Student: The target is a SnoaL-like domain-containing protein from Actinomycetes.

Its sequence: MLTPEIIAAREQVLAAHLDGESAKDVDAVLATFGGEPAYDLVSAGKTVRGSDDVRKFLQTFFDSMGPNTHIGEAFYHGDDATAVEVLTVFPDGFDGQQTGQVVEVRSMGVFLFDGAEMHTEKLYADVTPLVPFMPWLLDD

The starting minibinder: MKEKMKELREKIIKIRRLMKDLRGPEQREELKKARKEWAELMDEFKELRKEFLKEGGTLNEFRREMMP

The two are predicted to dock like this:
Amino acid sequence: MLTPEIIAAREQVLAAHLDGESAKDVDAVLATFGGEPAYDLVSAGKTVRGSDDVRKFLQTFFDSMGPNTHIGEAFYHGDDATAVEVLTVFPDGFDGQQTGQVVEVRSMGVFLFDGAEMHTEKLYADVTPLVPFMPWLLDD
Amino acid sequence: MKEKMKELREKIIKIRRLMKDLRGPEQREELKKARKEWAELMDEFKELRKEFLKEGGTLNEFRREMMP
């Protein structure tokens, strides 16, 4: 049952999760999952599951991009999940080389919860820029 | 809290627009300064959001104030 207390607890988890990602802090991000974590890369049809594999994924994910900040622009709470419209701003450009303009991308995350414990992030994003660092995204 | 949020929002809007407008090699140092200010404002944004939630606010309420 979705109560104000559960919503508030979920929002604390989501804020910490987005901040951890903005800081490129793998430990902080993993700490927002309440058990075995999973990333469902929906646009690529790939799932990364378990602490070891998610840690490796997050490290590659963070290393592939320049400094950025994830800003939640809308939060839609349901019984089992919260959907979040995310604006990500790369002030130094996508790869952080400071040779281009600021980059802004929009995506959606659907965060699955058991009560107040997050267990899965479903990422609806254009993963094309990640392919050079994660060629397995193109595997069948 | 609300006054701090309005001041921060105005600074964020201004710097975000500035970063998009600074384009040529002759504006390189100005862009570098703007990027640094953006990073500082994002640190303030995160701390203010933390305080707002601690006082019982919601993320959608925070967003509506910061991104009307």

All structures and binding effects here are computed rather than measured. Could asparagine in place of Arg16, with methionine in place of Asn60, cost the binder some of its grip?

Tutor: Yes, the predicted grip loosens greatly. In the parent, Arg16 on the first helix forms a salt bridge with target Glu104, and Asn60 on the third hydrogen-bonds to the backbone of target Phe75. Neither replacement can reproduce its predecessor's bond, but the variant has no reliable pose to show which matters.

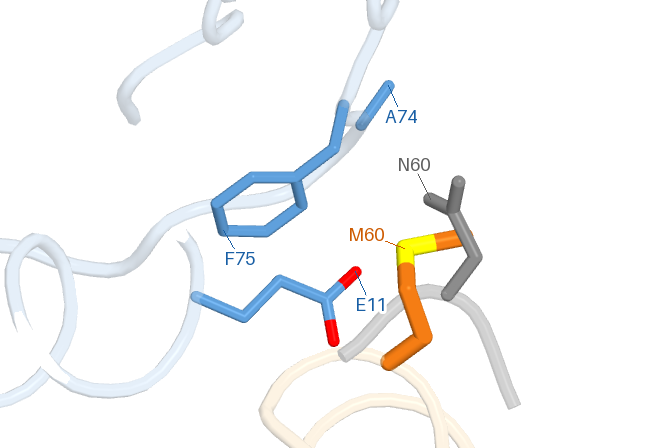
Methionine (orange) in place of Asn60 (gray), with target Glu11, Ala74 and Phe75 in blue. These views use one predicted model apiece and draw its polar contacts as dashes; only those that persist from model to model count as bonds in the text.

Student: Is binding impaired by isoleucine in place of Met42 and arginine in place of Asn60?

Tutor: Yes, severely, by prediction. Ile42 on the second helix still touches target Thr69, but Arg60 leaves target Phe75 for Glu11. The binder's Phe45 and Lys46 also lose contacts, and a new salt bridge from its Arg63 to target Glu11 apparently cannot compensate.

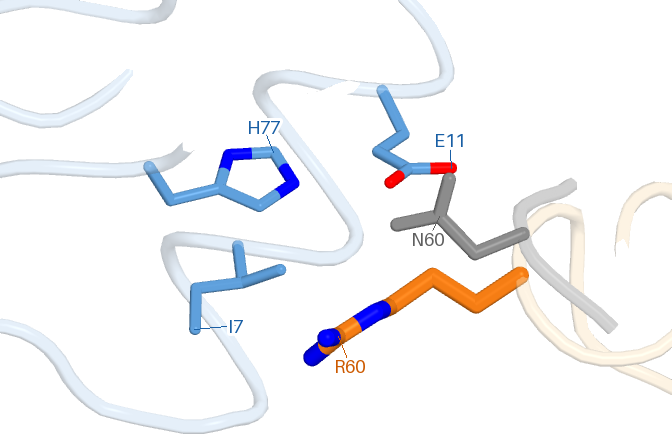
Arginine in place of Asn60 near target Ile7, Glu11 and His77, with the parent laid onto the new pose.

Student: With glutamine in place of Arg23, arginine in place of Lys46, proline in place of Lys54 and isoleucine in place of Leu59, does the binder hold on as well as before?

Tutor: No, it is predicted to hold on far less well. The parent's Leu59 rests against target Glu11 and Phe75, while the variant cannot be placed with confidence. Proline may disrupt the second helix, but any of these mutations could contribute.

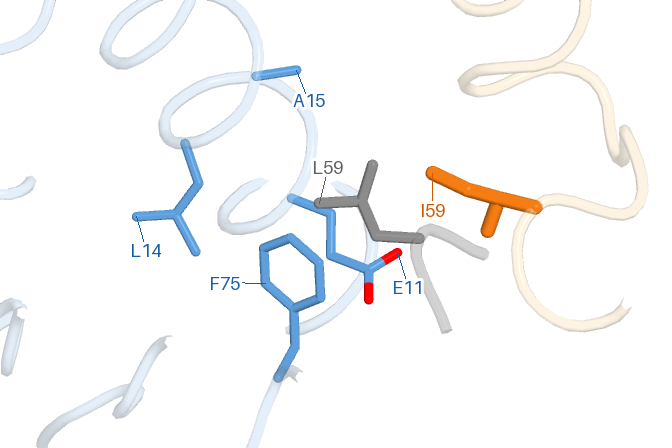
Isoleucine in place of Leu59, laid onto the parent's pose near target Glu11 and Phe75.

Student: Could lysine in place of Arg23 and phenylalanine in place of Leu59 weaken the grip?

Tutor: Yes, the modelled grip loosens sharply. The parent's Arg23, in a loop, touches target Gln101. Lysine keeps that charge, whereas a rigid ring may fit poorly where leucine meets target Phe75. Without a dependable pose, that remains a guess.

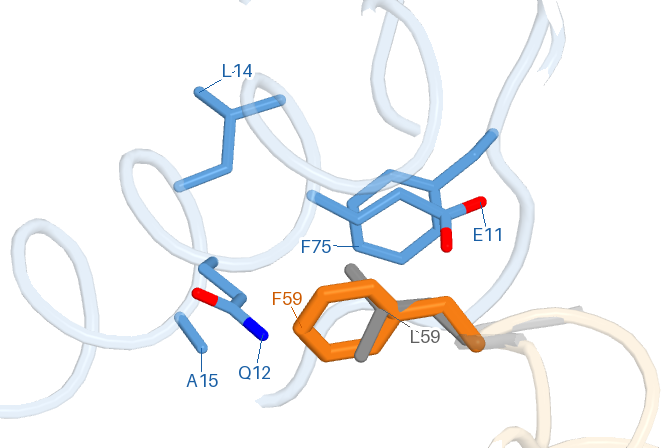
Phenylalanine in place of Leu59, near target Glu11, Leu14 and Phe75.

Student: Is binding impaired by tryptophan in place of Arg16?

Tutor: No, predicted binding is roughly preserved. Arginine pairs with target Glu104 but sits near the like charge of target Arg106. Tryptophan hydrogen-bonds to Glu104 and covers target Leu87 and Val89, while binder Phe45 loses its contact. Gains and losses seem to cancel, and the parent stays.

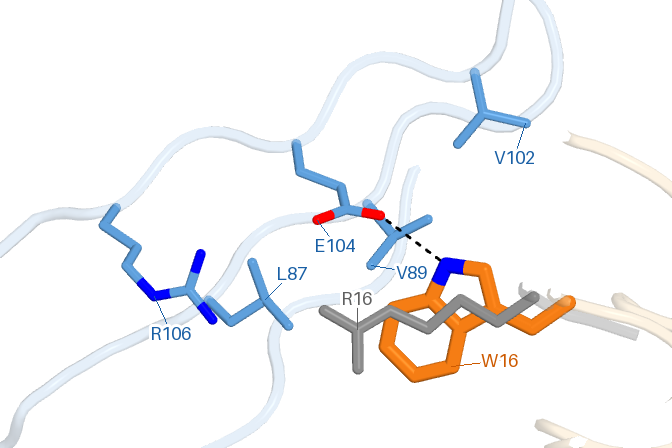
Tryptophan in place of Arg16, near target Leu87, Val89, Glu104 and Arg106.

Student: Does a variant with methionine in place of Lys20, phenylalanine in place of Leu22, glutamine in place of Met42 and methionine in place of Asn60 hold on as well?

Tutor: No, it is expected to hold on less well, and it sits differently. Binder position 20 loses its salt bridge to target Glu104, Gln42 moves to target Pro135 and Asp139, and Met60 to target Ser64, Met65 and Asp95. Removing polar anchors may let the binder wander.

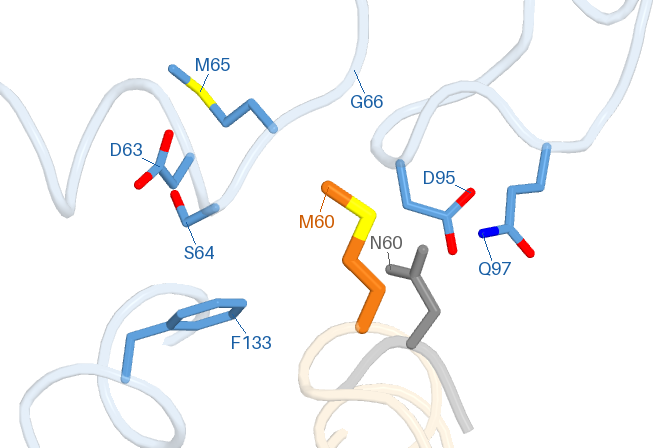
Methionine in place of Asn60 near target Ser64, Met65 and Asp95, with the parent laid onto the new pose.

Student: Could phenylalanine in place of Trp38 cost some grip?

Tutor: Yes, a great deal of the predicted grip. From the second helix, tryptophan spans target Ile71, Val89 and Pro91. Phenylalanine keeps the latter two but trades Ile71 for Thr69. Although binder Met42 now reaches Ile71, this hydrophobic patch seems to need the larger ring.

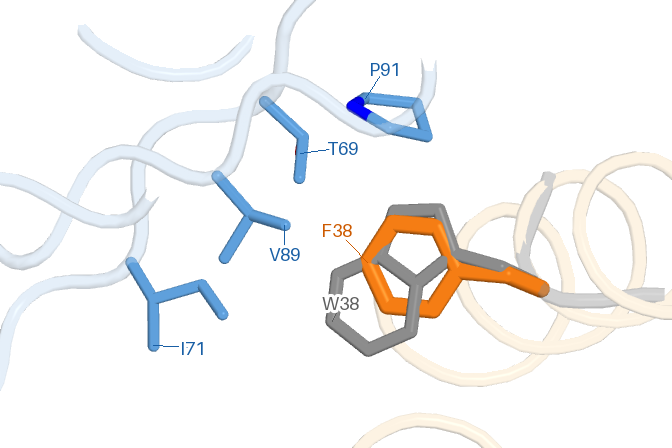
Phenylalanine in place of Trp38, near target Thr69, Ile71, Val89 and Pro91.

Student: Is binding impaired by glutamine in place of Arg23 and phenylalanine in place of Asn60?

Tutor: Yes, computed binding is badly impaired, and no trustworthy pose emerges. Phenylalanine's side chain cannot supply asparagine's hydrogen bond to target Phe75, though disturbing the contact with target Gln101 could also matter.

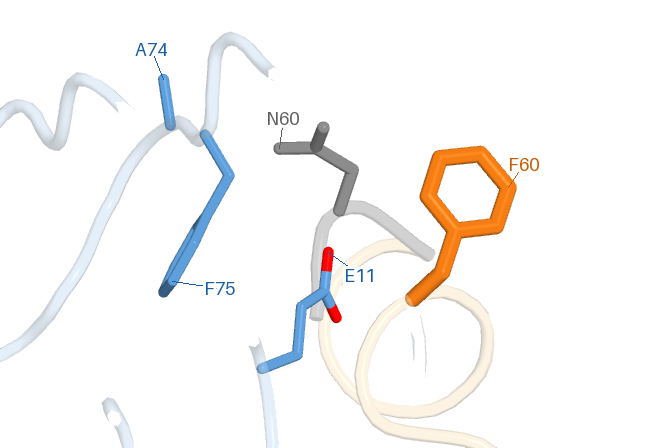
Phenylalanine in place of Asn60, near target Glu11, Ala74 and Phe75.

Student: With histidine in place of Arg49 and threonine in place of Arg63, does the binder still hold on as well?

Tutor: No, its predicted hold is much weaker. Arg49's salt bridge with target Asp19 gives way to histidine touching target Ala15. Thr63 stays against target Glu73, with the backbone hydrogen bond shifting to target Gly72. The lost charge pair is a plausible cause, though it is not isolated.

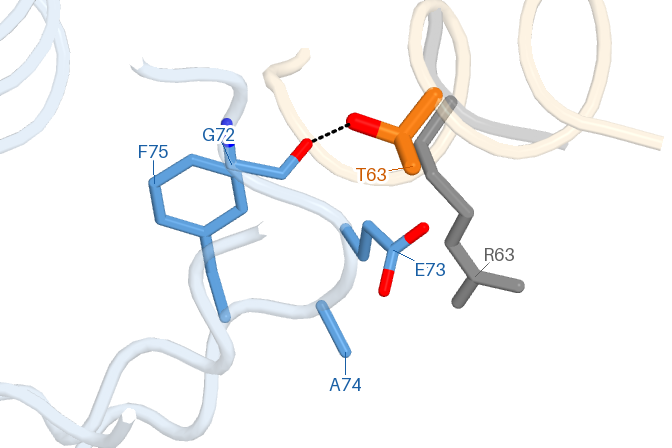
Threonine in place of Arg63, near target Gly72 and Glu73.

Student: Could isoleucine in place of Lys46 loosen the grip?

Tutor: No, the predicted grip tightens, and this variant becomes the parent. Both side chains lie against target Asp19 from the second helix, so the contacts don't explain the gain.

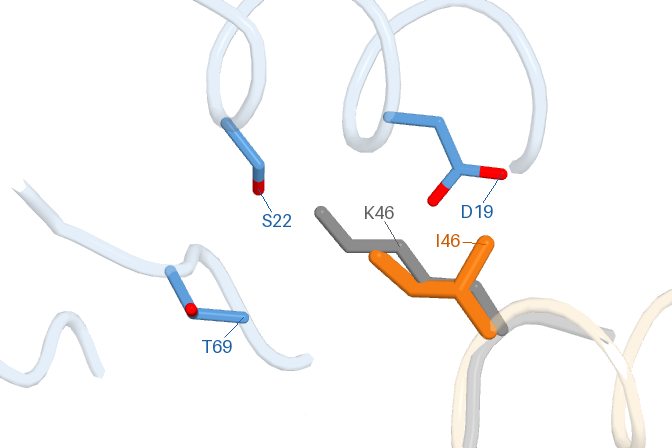
Isoleucine in place of Lys46, near target Asp19, Ser22 and Thr69.

Student: Is binding impaired by glutamine in place of Arg35 and valine in place of Arg63?

Tutor: Not at all; predicted binding is enhanced, and both mutations carry forward. Gln35, on the second helix, keeps the hydrogen bond to target Pro91's backbone but gives up the one to Gly100 and the salt bridge to Asp92. Val63 still touches target Glu73, without arginine's hydrogen bond. Binder Leu31 now meets target Gly100, so shorter side chains may allow closer seating.

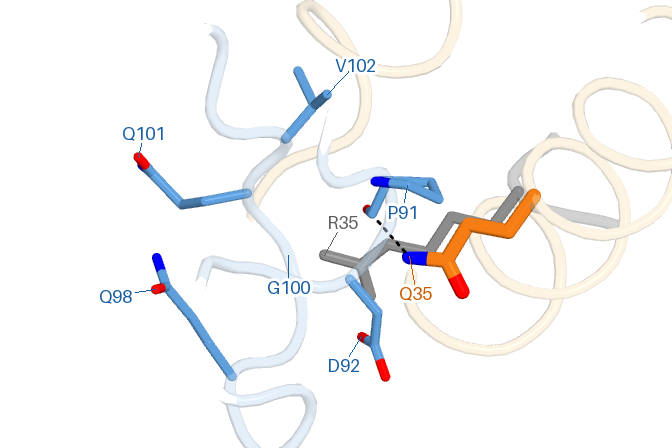
Glutamine in place of Arg35, near target Pro91, Asp92 and Gly100.

Student: Does the variant with histidine in place of Lys20 and tyrosine in place of Leu31 hold on as well as this parent?

Tutor: No, it is modelled as holding on less well. His20 exchanges the salt bridge with target Glu104 for a hydrogen bond, and Tyr31 bonds to the backbone of target Pro91 and Val102. Meanwhile binder Met19 loses Pro91, and Gln35 loses both its bond there and its contact with target Asp92.

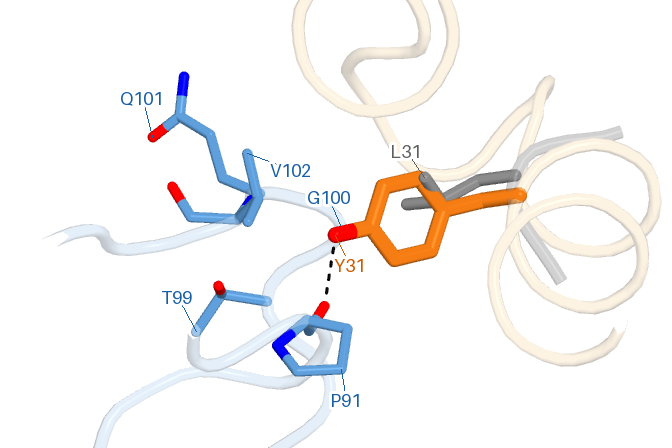
Tyrosine in place of Leu31, near target Pro91, Gly100 and Val102.

Student: Could tyrosine in place of Leu31 cost some grip by itself?

Tutor: Yes, the computed grip loosens. Tyrosine makes the same backbone bonds, while binder Met19 again loses target Pro91 and Gln35 loses target Asp92. The ring probably crowds its neighbours, so new hydrogen bonds need not bring a net gain.

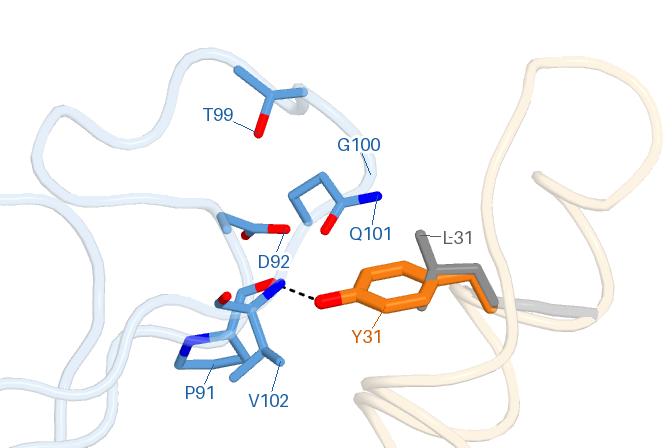
Tyrosine in place of Leu31, near target Pro91, Asp92 and Val102.

Student: Is binding impaired by alanine in place of Arg28, threonine in place of Leu31, and arginine in place of both Leu59 and Asn60?

Tutor: Yes, heavily, according to the prediction, which leaves the binder's placement uncertain. In the parent, Leu59 and Asn60 both lie against target Phe75. Adjacent long, charged side chains may suit that spot poorly, though the other mutations could share the blame.

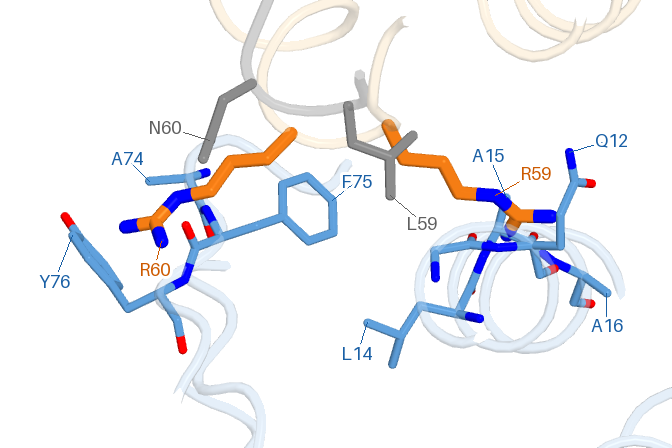
Arginine in place of Leu59 and Asn60, laid onto the parent's pose near target Glu11 and Phe75.

Student: With arginine in place of Gln35 and glutamate in place of Asn60, does the binder hold on as well?

Tutor: No, its expected hold is far weaker. Arg35 recovers its salt bridge to target Asp92, though binder Met19 and Leu31 lose contacts nearby. Glu60 drops the bond to target Phe75 and brings a negative charge close to target Glu11, which probably repels it.

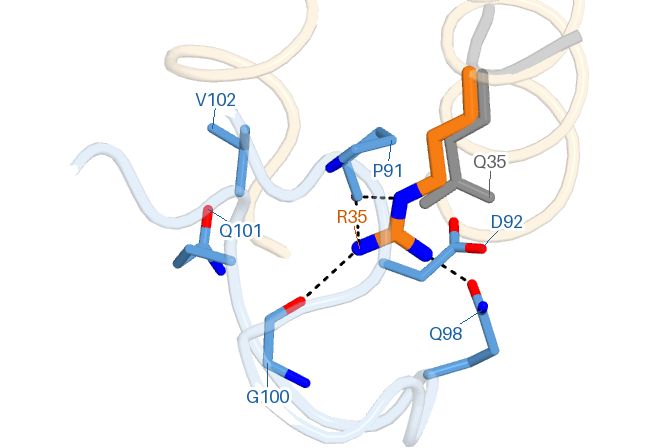
Arginine in place of Gln35, near target Pro91, Asp92 and Gln98.

Student: Could the grip suffer with phenylalanine in place of Met19, glutamine in place of Met42, methionine in place of Leu53 and valine in place of Leu59?

Tutor: Yes, the predicted grip loosens drastically. The parent's Met19 lies on target Pro91 and Val102, its Met42 on target Thr69, and its Leu59 on target Phe75. Reshaping them together may spoil the fit, but no credible pose shows how.

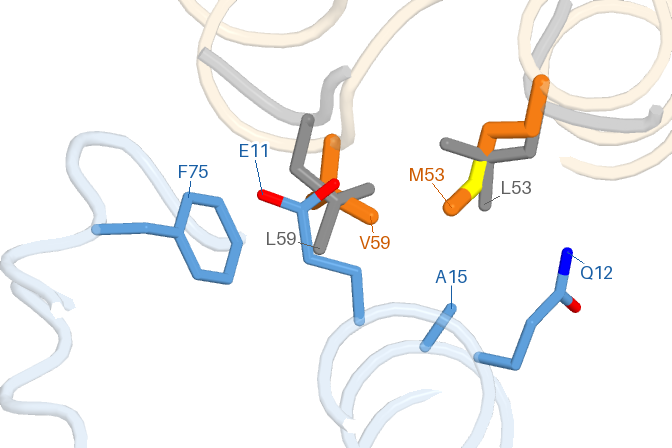
Valine in place of Leu59 and methionine in place of Leu53, laid onto the parent's pose near target Glu11, Ala15 and Phe75.

Student: Is binding impaired by arginine in place of Gln35 and valine in place of Phe45?

Tutor: Yes, modelled binding is impaired. Arg35 adds a hydrogen bond to target Gly100's backbone, but Val45, on the second helix, no longer reaches target Ile71. Uncovering that hydrophobic residue may be costly, although arginine could contribute too.

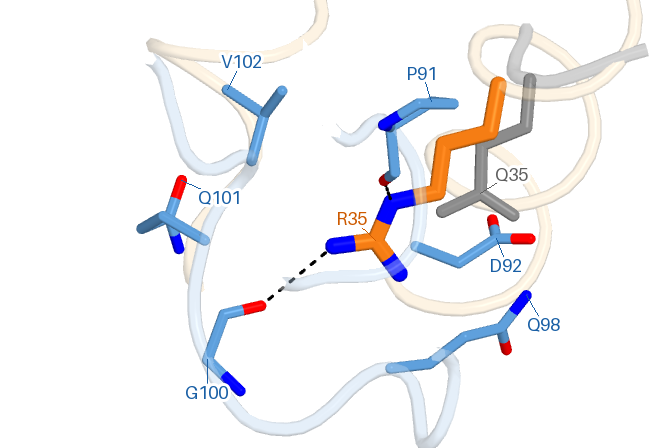
Arginine in place of Gln35, near target Pro91, Asp92 and Gly100.

Student: Does a variant with histidine in place of Lys20, lysine in place of Leu31, phenylalanine in place of Ala39 and alanine in place of Val63 hold on as well?

Tutor: Yes, and even better by prediction, so all four are kept. Where alanine made no lasting contact, Phe39 reaches from the second helix to target Pro67, Asn68 and Pro91. Lys31 now hydrogen-bonds to target Gly100's backbone, His20 to target Glu104, and binder Trp38 to target Thr69, while Ala63 still touches target Glu73. The added ring is a tempting explanation, but no mutation here is tested alone.

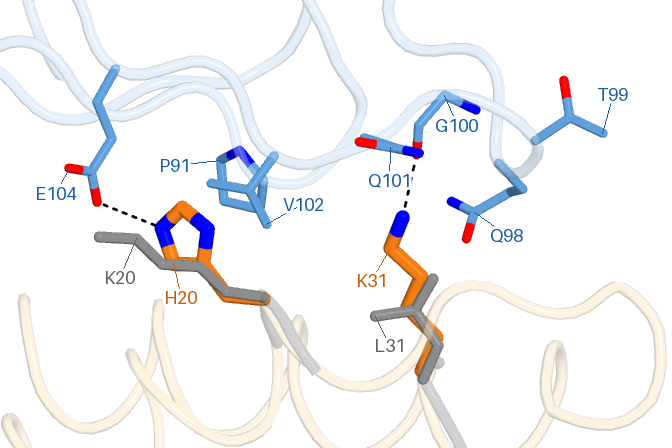
Lysine in place of Leu31 and histidine in place of Lys20, near target Gly100, Val102 and Glu104.

Student: Which design is best overall?

Tutor: That variant, which is predicted to bind far better than the starting design. It carries His20, Lys31, Gln35, Phe39, Ile46 and Ala63.

Its sequence: MKEKMKELREKIIKIRRLMHDLRGPEQREEKKKAQKEWFELMDEFIELRKEFLKEGGTLNEFAREMMP

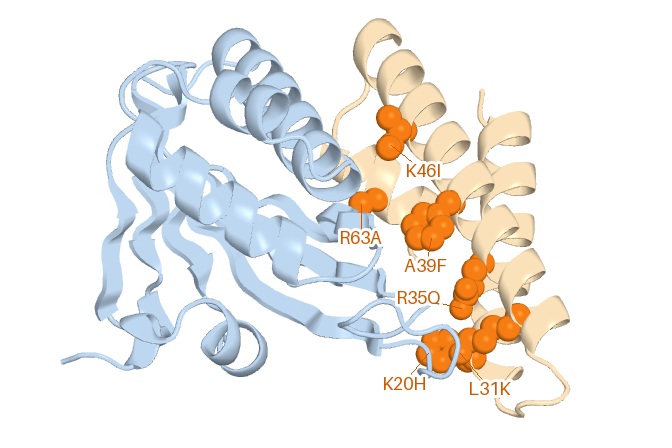
The final complex, with the target pale blue, the binder pale orange and side chains that differ from the start as orange spheres.

Student: What does this target want from a binder?

Tutor: The predictions favor broad hydrophobic cover over target Thr69, Ile71, Val89 and Pro91. The clearest case is binder Trp38, where even phenylalanine falls far short, and Met19, Phe39, Met42 and Phe45 extend that surface. They also favor keeping binder Leu59 and Asn60 against target Phe75, one for packing and the other for a backbone hydrogen bond. Every variant altering either fares worse, though always with other mutations present.

Around these, the favored design keeps Arg49 paired with target Asp19, with isoleucine nearby at binder position 46. It offers target Glu104 polar partners at binder positions 16 and 20, and has side chains shorter than arginine at 35 and 63. The predictions argue against tyrosine at binder position 31 and, less directly, against a small residue at 45 or a negative charge beside target Glu11.